The target was a PKD domain-containing protein from Cellulomonas: MPDVDGLCDDGTPLVYASTCEGWEPPWWRTVLEPGAAAWSPWERLDLGSCPADRLPAMTAEDFRRLALPAPVLRTQPAGDWVLVNIETVVMTDATPVVLTTDLLGVPVEVEARPTLFTYDFGDGSEPLVTRDAGRPWPDVTTYHVYERPGTAAITLTTTWSGRYRAIGASEWSDVAGTATTTTTGAPFRVEERTSRLVSGLCTDRPAPPDC

The starting antibody Fv, numbered sequentially along each chain, was: VH: EVKLEESGGGLVQPGGSMKLSCAASGFTFKEHAMDWVRQSPEKGLEWVAEILEPTSPLAIHYAESVKGRFTVSRDDSKSSVYLQMNSLRAEDTGIYYCSGYDFDYWGQGTLVTVSA VL: QVVLTQSPGIMSASPGEKVTITCSASSSVSSMYWFQQKPGTSPKLWIYSTSWLASGVPARFRGSGSGTSYSLTISRMEAEDAATYYCQQYRSNSVTFGGGTKLEIK

This is the structural model for those sequences.
């Protein structure tokens, strides 16, 4: 049993150079061999440890329990109705987020980034699965064309990957799995064009009579 | 530790076929998209194909230059992604990398040489 | 199809010098990824989502841009930064890379 109370051989306290906040000092050992007249010299068993050295792995379940902010779902048009056979543009925000949390008593910084977007258009069509966050008119990249009138709501499921580190550490560790968030848009009507179609664009000159 | 390890490259004649494999470990393979990217001195880095994480429906996309000739697939039980290459051309020559975890991880590459 | 044009194709910089590499897209894109590659090695993700540094990337690196114009900046060049840098984007279910910028140390 060691009887060291943190003193050097001369009775002064052991002093360690701190290399990080929350550093824990090394373990020491001495032994008394059977028949020996004295304890062995003190042996240091490790170099101490920083919180990062003691950081538990963040499981997929730990990651999924985070309150990740569901990215906004934006549409064009943004109102409460869209037209049959006209593009309904969908867009979201792919910006990573930084959160802080506690992993078994250790404060950690978590960086989560959206990696996949799944749009359910609410009309029985196959979902759109893409890594593209979308672009607004006129440079549209992600959209849906409704083919029948009715009521629909768009559901965006966002898949997140993550990495984490103890607060103050420089090295990141990857989260083993992914998390998802869901953004549900407000219901909207899908309407047919009226049978009274304009004969041209209202910007034409001369303007059509039904402008 | 994440590892991606490509295999199956070699010398092949034009019009021939070849299948590349990429074995993954150290992450939850089935939850991530996988990509094939090739590199040559003439064209630099060139994306070839992606296979997204398993969903219904499965999403697979190809570069226009390989569409109809190459087929990407994955076997989540073996944590592996594959690239079947048919009707190979001289311009398909290059180092083929697999990449995963949103391009965070790359294998060491496997050389494919298409030459008469 | 989006074409990414990197400028310059080759450049040299002295230690401590500020370096800027640009990437121009033929159509608007939502974000830009950057990769570092040294001879005989695989590409490494360097910057993702335009401005976020990948793991292990020194703080002297910065990514910026929007629309059709993106850049990678090194505030103070170091010898280890000599490499080829590629930009990359995702649009319309297609990934494209820039032609690369070879950065050399003077």
């Amino acid at each position: 049993m060691p009887d060291v109370d943190g003193l050097c051989d001369d009775g002064t306290p052991l002093v360690y150079a701190s290399t990080c906040e929350g550093w824990e000092p090394p373990w020491w050992r001495t032994v008394l061999e059977p028949g020996a007249a004295a304890w062995s010299p003190w042996e240091r068993l490790d170099l101490g440890s920083c919180p990062a050295d003691r950081l538990p792995a963040m499981t997929a379940e730990d990651f999924r329990r985070l309150a990740l902010p569901a990215p906004v779902l934006r549409t064009q048009p943004a109102g409460d109705w869209v037209l049959v056979n006209i593009e309904t543009v969908v867009m979201t925000d792919a910006t990573p987020v930084v959160l802080t949390t506690d992993l078994l008593g250790v404060p950690v910084e978590v960086e989560a980034r959206p990696t996949l977007f799944t749009y359910d258009f609410g009309d029985g069509s196959e979902p759109l699965v893409t890594r593209d966050a979308g672009r607004p008119w006129p440079d549209v990249t992600t959209y849906h064309v409704y083919e029948r009138p009715g009521t629909a709501a768009i559901t965006l499921t966002t898949t997140w990957s993550g990495r984490y580190r103890a607060i103050g550490a420089s090295e990141w560790s990857d989260v083993a799995g992914t998390a998802t968030t869901t953004t549900t848009g407000a219901p909207f009507r899908v309407e047919e064009r009226t049978s009274r179609l304009v004969s041209g664009l209202c910007t034409d000159r001369p303007a059509p009579p039904d402008c | 530790e994440v590892k991606l390890e490509e295999s199956g490259g070699g010398l092949v004649q034009p019009g021939g076929s070849m299948k590349l494999s990429c074995a993954a470990s150290g992450f939850t393979f089935k939850e991530h998209a996988m990509d094939w990217v090739r590199q040559s001195p003439e064209k630099g880095l060139e994306w070839v194909a992606e296979i997204l994480e398993p969903t219904s429906p499965l999403a697979i996309h190809y570069a226009e230059s390989v569409k109809g000739r190459f087929t990407v697939s994955r076997d989540d039980s073996k944590s592996s992604v594959y690239l079947q290459m048919n009707s190979l051309r001289a311009e398909d020559t290059g180092i083929y990398y697999c990449s995963g975890y949103d391009f965070d991880y790359w294998g060491q590459g496997t050389l494919v040489t298409v030459s008469a | 199809q989006v074409v990414l044009t990197q400028s310059p194709g080759i450049m040299s910089a002295s230690p401590g010098e500020k370096v800027t590499i640009t990437c121009s897209a033929s159509s608007s894109v939502s974000s830009m990824y950057w990769f570092q590659q040294k001879p005989g090695t695989s590409p490494k993700l360097w910057i993702y989502s335009t401005s976020w540094l990948a793991s292990g990337v020194p703080a002297r690196f910065r990514g910026s841009g929007s629309g059709t114009s993106y850049s990678l900046t090194i505030s103070r060049m170091e010898a280890e930064d000599a490499a080829t840098y590629y930009c990359q984007q995702y649009r319309s279910n297609s990934v494209t890379f820039g032609g690369g910028t070879k950065l050399e140390i003077k």

All structures and binding outcomes here were predicted by computation, and none was measured.

The first design made light-chain S30M+S49D+L53Q. S30 had grazed target G134 and R135, S49 had rested on target P96, and the L53 backbone had hydrogen-bonded to target R163. Predicted binding after these edits deteriorated sharply against the starting reference. No reliable pose emerged, so the cause was unclear, although a charged aspartate may have been a poor partner for the proline ring.

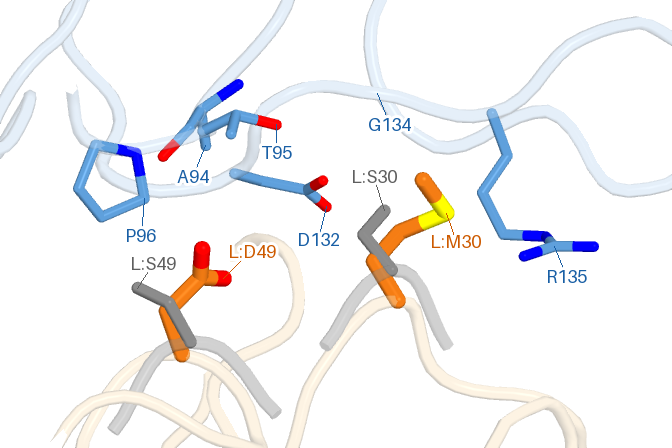
Light-chain S30M and S49D near target P96, G134 and R135, with old side chains gray, new ones orange and target residues blue. In every panel, a dashed line is a polar contact in that particular model; some don't hold up in repeat predictions, and the text doesn't count them.

The next design combined heavy-chain D35Y with light-chain S30E. D35 had formed a salt bridge with target R131, and S30 lay beside target G134 and R135. My read of the prediction: probably a large loss in affinity. The complex could not be modelled with confidence. Tyrosine may have crowded the arginine while removing its counter-charge, but neither edit was tested alone.

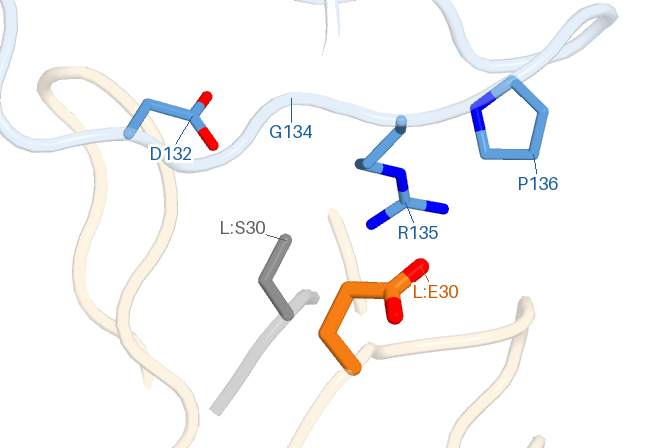
Light-chain S30E beside target D132, G134, R135 and P136.

Heavy-chain P57V was paired with light-chain W52Y. P57 had packed against target E126 and P127, and W52 against target P96, V98 and E111. Due to these edits, the predicted interaction was reinforced, and this design became the reference. V57 lay against target P127 and V129, while Y52 kept only P96. Heavy-chain P54 gained contact with target L116 and V129, and heavy-chain D102 formed a salt bridge with target R131. A better-seated CDR-H2 may have outweighed the few contacts lost.

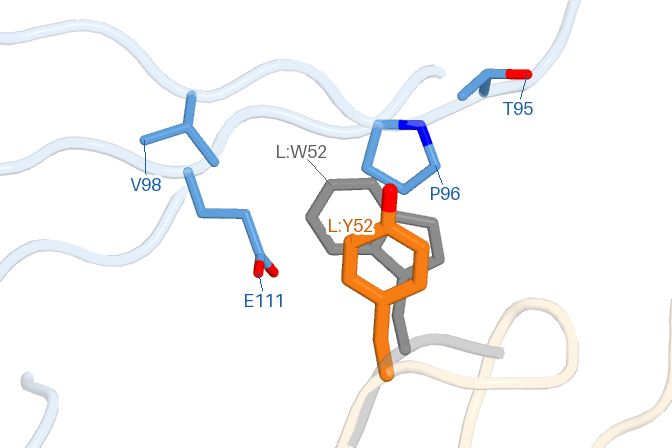
Light-chain W52Y with target T95, P96, V98 and E111.

Light-chain S30A+Y48K+Y90K followed. S30 had brushed target G134 and R135, framework Y48 had hydrogen-bonded to target E111 and R163 and leaned on R113, and Y90 had packed against target R131 and D132. Modelled binding deteriorated greatly, leaving no trustworthy pose. Both lysines replaced rings that had lain against arginines, so repulsion and lost packing were plausible causes.

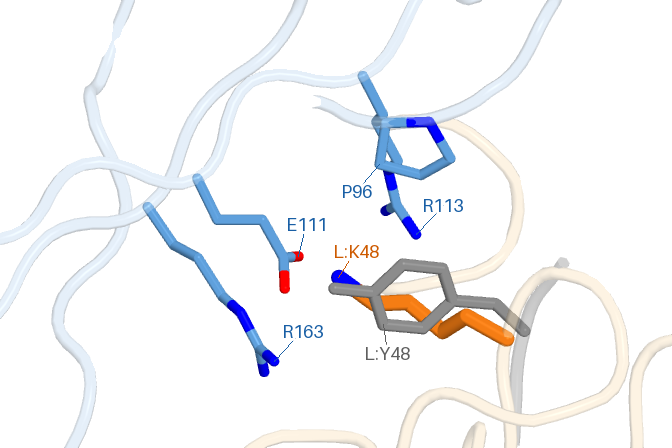
Light-chain Y48K, overlaid on the earlier pose, with target P96, E111, R113 and R163.

Another design joined heavy-chain P54T to light-chain Y48L+R91N. P54 had covered target L116 and V129, and Y48 had engaged target E111, R113 and R163. R91 had formed a salt bridge with target D139 and touched T141, close to the like-charged R135. I read the prediction as a probable steep fall in affinity. The pose shifted, T54 made no lasting contact, L48 only skimmed the target, and N91 retained just T141. Losing both the CDR-H2 packing and the tyrosine's hydrogen bonds likely contributed.

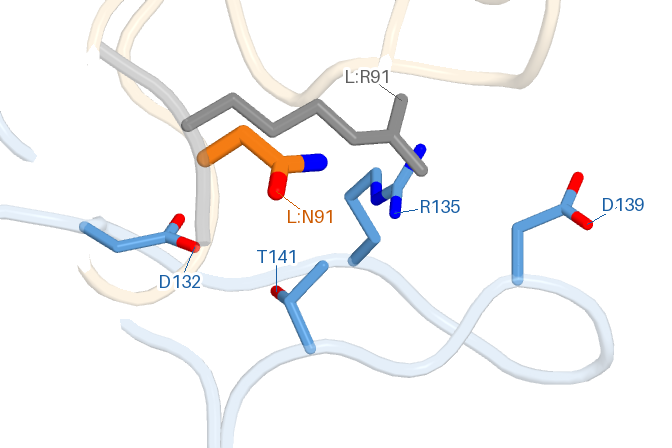
Light-chain R91N with target D132, R135, D139 and T141.

Heavy-chain P54K+Y105K came with light-chain A54Q. P54 had sat on target L116 and V129, Y105 had hydrogen-bonded to target D174, and A54 had grazed target R163. These edits severely undermined the computed interaction. K105 made a salt bridge with D174 and Q54 changed little, but K54 left the hydrophobic patch, heavy-chain V57 lost its contacts, and heavy-chain Y101 came off target S161. The new charge pair apparently could not repay the lost packing.

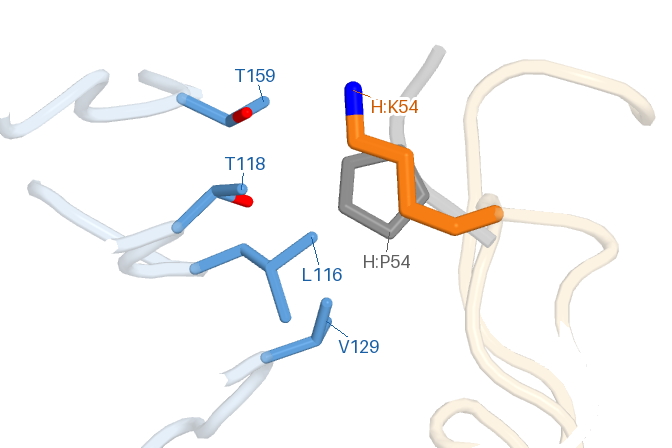
Heavy-chain P54K with target L116, T118, V129 and T159.

Heavy-chain K30S+H32F was combined with light-chain S92G. K30 had made no persistent contact, H32 had lightly touched target A176, G177 and T178, and the S92 backbone had hydrogen-bonded to target D132. Predicted binding improved, and all three edits entered the reference. S30 stayed free, F32 packed across A176 to T178, and G92 added a backbone hydrogen bond to target T130. Heavy-chain Y101 also gained target V175. Phenylalanine probably suited this stretch of small residues, while glycine may have let its loop settle closer.

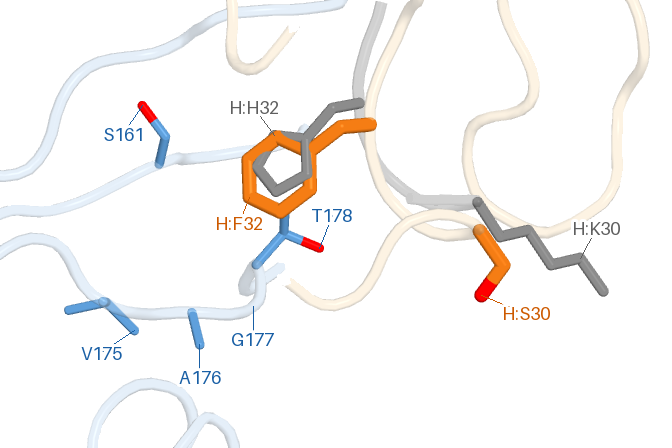
Heavy-chain H32F and K30S with target S161 and V175 to T178.

Next came heavy-chain D35P+E50T with light-chain Y90R. All three original residues had met target R131, the acids through salt bridges and the tyrosine through packing. My reading of the model was that affinity probably dropped a long way. There was no dependable pose. Removing two negative charges and adding a positive one likely made the site inhospitable to R131, and proline may also have distorted the backbone.

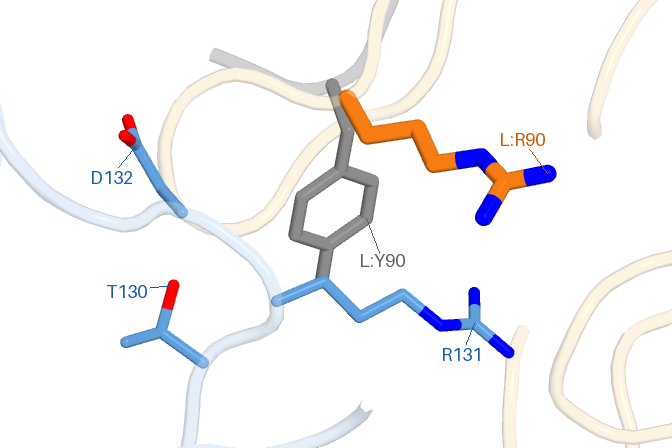
Light-chain Y90R, overlaid on the earlier pose, with target T130, R131 and D132.

Heavy-chain D35T was then tried with light-chain S28F. D35 had paired with target R131, and S28 had rested against target R135. The modelled interaction was essentially undisturbed, and the reference stayed. T35 hydrogen-bonded to R131, and F28 packed on target R135 and D139, while light-chain R91 lost its salt bridge to D139. A small polar residue seemed tolerable at heavy-chain 35 with E50 still present, although the added ring could have masked a cost.

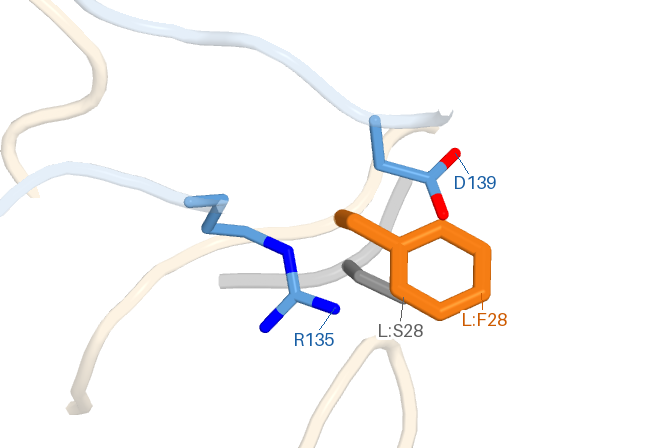
Light-chain S28F with target R135 and D139.

A further design made heavy-chain E53V with light-chain S31Y+R91Y. Neither E53 nor S31 had held a stable contact, while R91 had engaged target D139 and T141 near R135. Computed binding improved, making this the reference. Y31 hydrogen-bonded to target T95 and the A94 backbone, and packed against A94 and A133. Y91 lay on target R135 and T141, and V53 only brushed target L116. Filling an unused position and replacing repulsion with ring packing probably outweighed the lost D139 salt bridge, though the contributions were not separated.

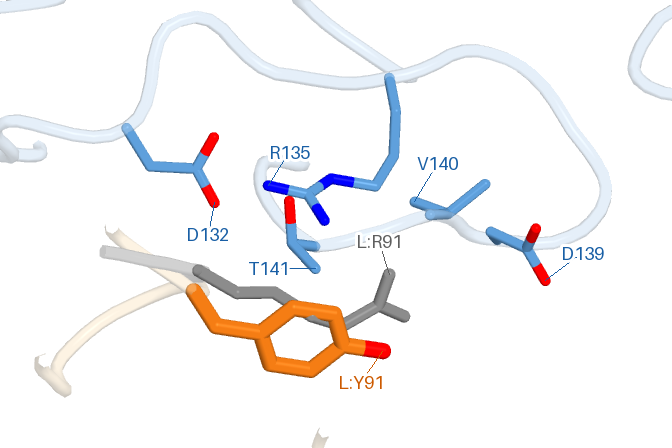
Light-chain R91Y with target D132, R135, D139, V140 and T141.

Heavy-chain L58F accompanied light-chain S28R. L58 had stood clear of the target, while S28 had made backbone hydrogen bonds with target R135 and D139. My read on this pair: probably no real difference in predicted affinity, so neither was kept. F58 remained out of contact, whereas R28 gained a salt bridge with D139 and hydrogen bonds to the backbone of target P136 and W137. These contacts did not explain the flat result, though immobilizing and desolvating an arginine can cancel its gains.

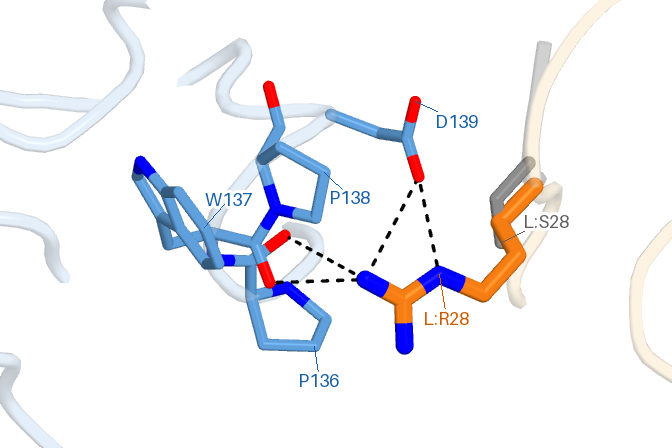
Light-chain S28R with target P136 to D139.

Heavy-chain Y105L was combined with light-chain A54V. Y105 had both hydrogen-bonded to and packed against target D174, and A54 had lain at the edge of target R163. The edits badly undermined the predicted interaction. V54 remained marginal, but L105 lost the target, and heavy-chain Y101 lost its contacts with target S161, G162 and V175. Y105 therefore seemed to help position Y101 as well as hold D174.

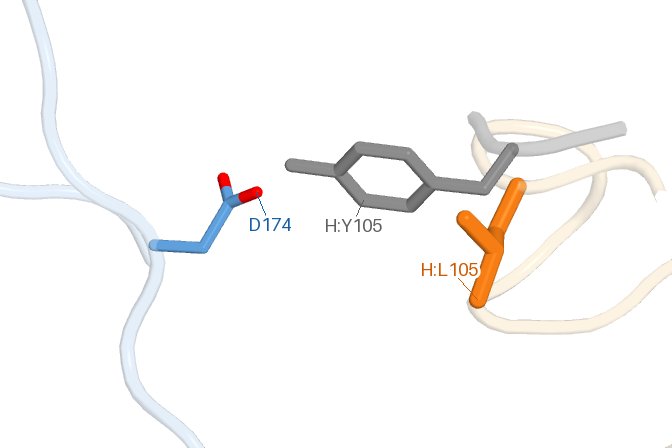
Heavy-chain Y105L with target D174.

Heavy-chain E31R was paired with light-chain S30R. E31 had formed a salt bridge with target R64 and hydrogen bonds with T178, and S30 had hydrogen-bonded to the target G134 backbone. Expected binding deteriorated markedly, with no credible pose. Each new arginine would have been near a target arginine, R64 or R135, which suggested repulsion.

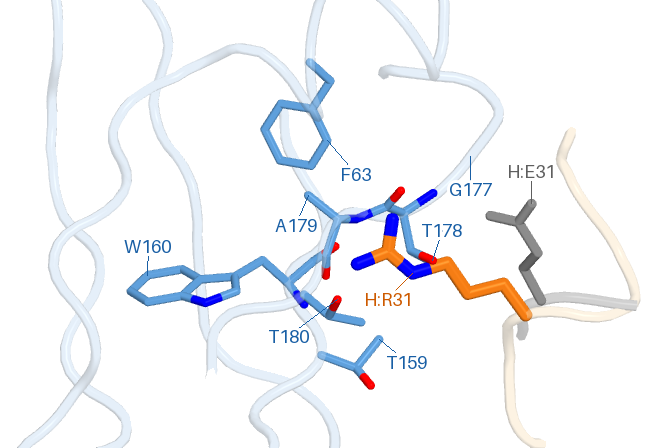
Heavy-chain E31R, overlaid on the earlier pose, with target F63, T159, W160 and G177 to T180.

Heavy-chain L52F came with light-chain S30T+Y52S. L52 had packed against target L116, V129 and R131, S30 had bonded to the target G134 backbone, and Y52 had covered target T95 and P96. I read the predicted affinity as probably much the same, and the reference stood. F52 and T30 preserved their predecessors' contacts, while S52 only grazed target P96 and E111. The first two edits likely conserved the necessary chemistry, and the light-chain ring appeared dispensable in this combination.

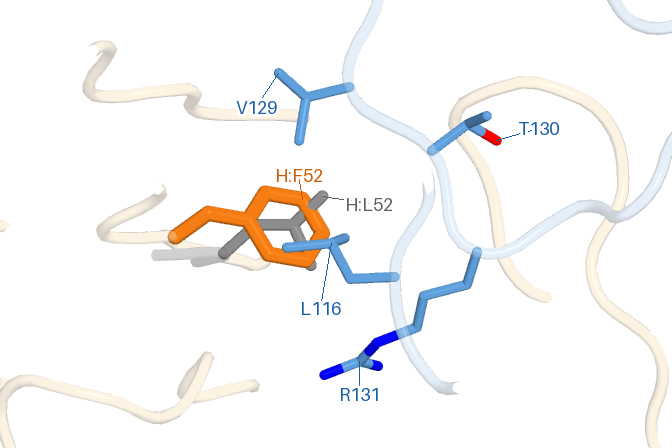
Heavy-chain L52F with target L116, V129, T130 and R131.

Heavy-chain D102E+Y105L was joined to light-chain N93G. D102 had rested on target T115, Y105 had held target D174, and N93 had skimmed target V129. Due to these edits, the computed interaction was heavily undermined. E102 added a salt bridge with target R131, but L105 and G93 had no sustained contact. Heavy-chain Y101 again lost packing, and heavy-chain D104 lost its salt bridge with target R113. The recurring disruption pointed to Y105L, though it was never tested alone.

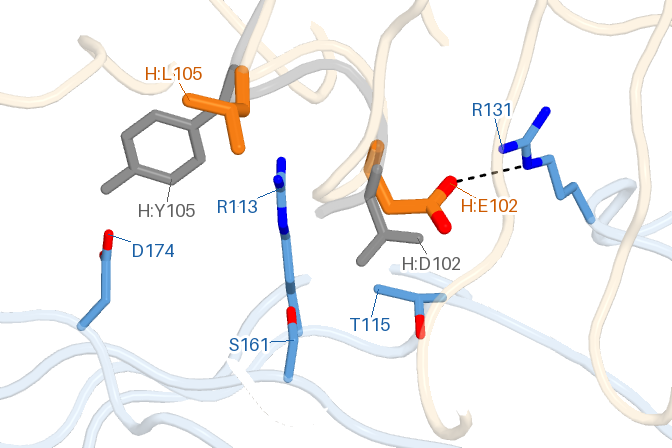
Heavy-chain D102E and Y105L with target R113, T115, R131, S161 and D174.

The best design carried heavy-chain K30S+H32F+E53V+P57V and light-chain S31Y+W52Y+R91Y+S92G. It had a confidently modelled interface and was predicted to bind far better than the starting antibody.

Its sequence was: VH: EVKLEESGGGLVQPGGSMKLSCAASGFTFSEFAMDWVRQSPEKGLEWVAEILVPTSVLAIHYAESVKGRFTVSRDDSKSSVYLQMNSLRAEDTGIYYCSGYDFDYWGQGTLVTVSA VL: QVVLTQSPGIMSASPGEKVTITCSASSSVSYMYWFQQKPGTSPKLWIYSTSYLASGVPARFRGSGSGTSYSLTISRMEAEDAATYYCQQYYGNSVTFGGGTKLEIK

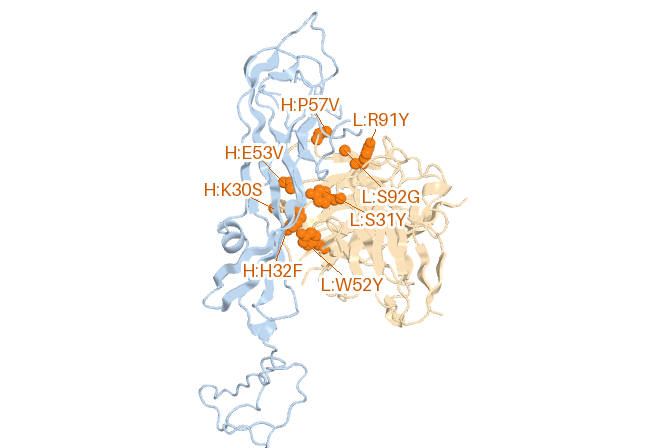
The final complex, with the target pale blue, the binder pale orange and side chains that differ from the start as orange spheres.

The predictions favored a binder that met the target's arginines with acids and aromatic rings. Heavy-chain E31 faced target R64, and heavy-chain D104 faced target R113. Heavy-chain D35 and E50 surrounded target R131 together with light-chain Y90, while light-chain Y48 engaged target E111, R113 and R163.

The favored designs also kept heavy-chain Y101 and Y105 around target D174, and a hydrophobic residue at heavy-chain 52 over target L116 and V129. Gains came with rings at heavy-chain 32 and light-chain 31 and 91, against target A176, A94 and R135 respectively, and with glycine at light-chain 92. Light-chain 30 appeared to suit a small hydroxyl side chain, whereas light-chain 28 and 52 were permissive.

With the caution that every edit was made in combination, the predictions argued against positive charges beside the target's arginines, against replacing heavy-chain P54 or Y105 or light-chain Y48 or Y90, and against giving up packing for an extra salt bridge.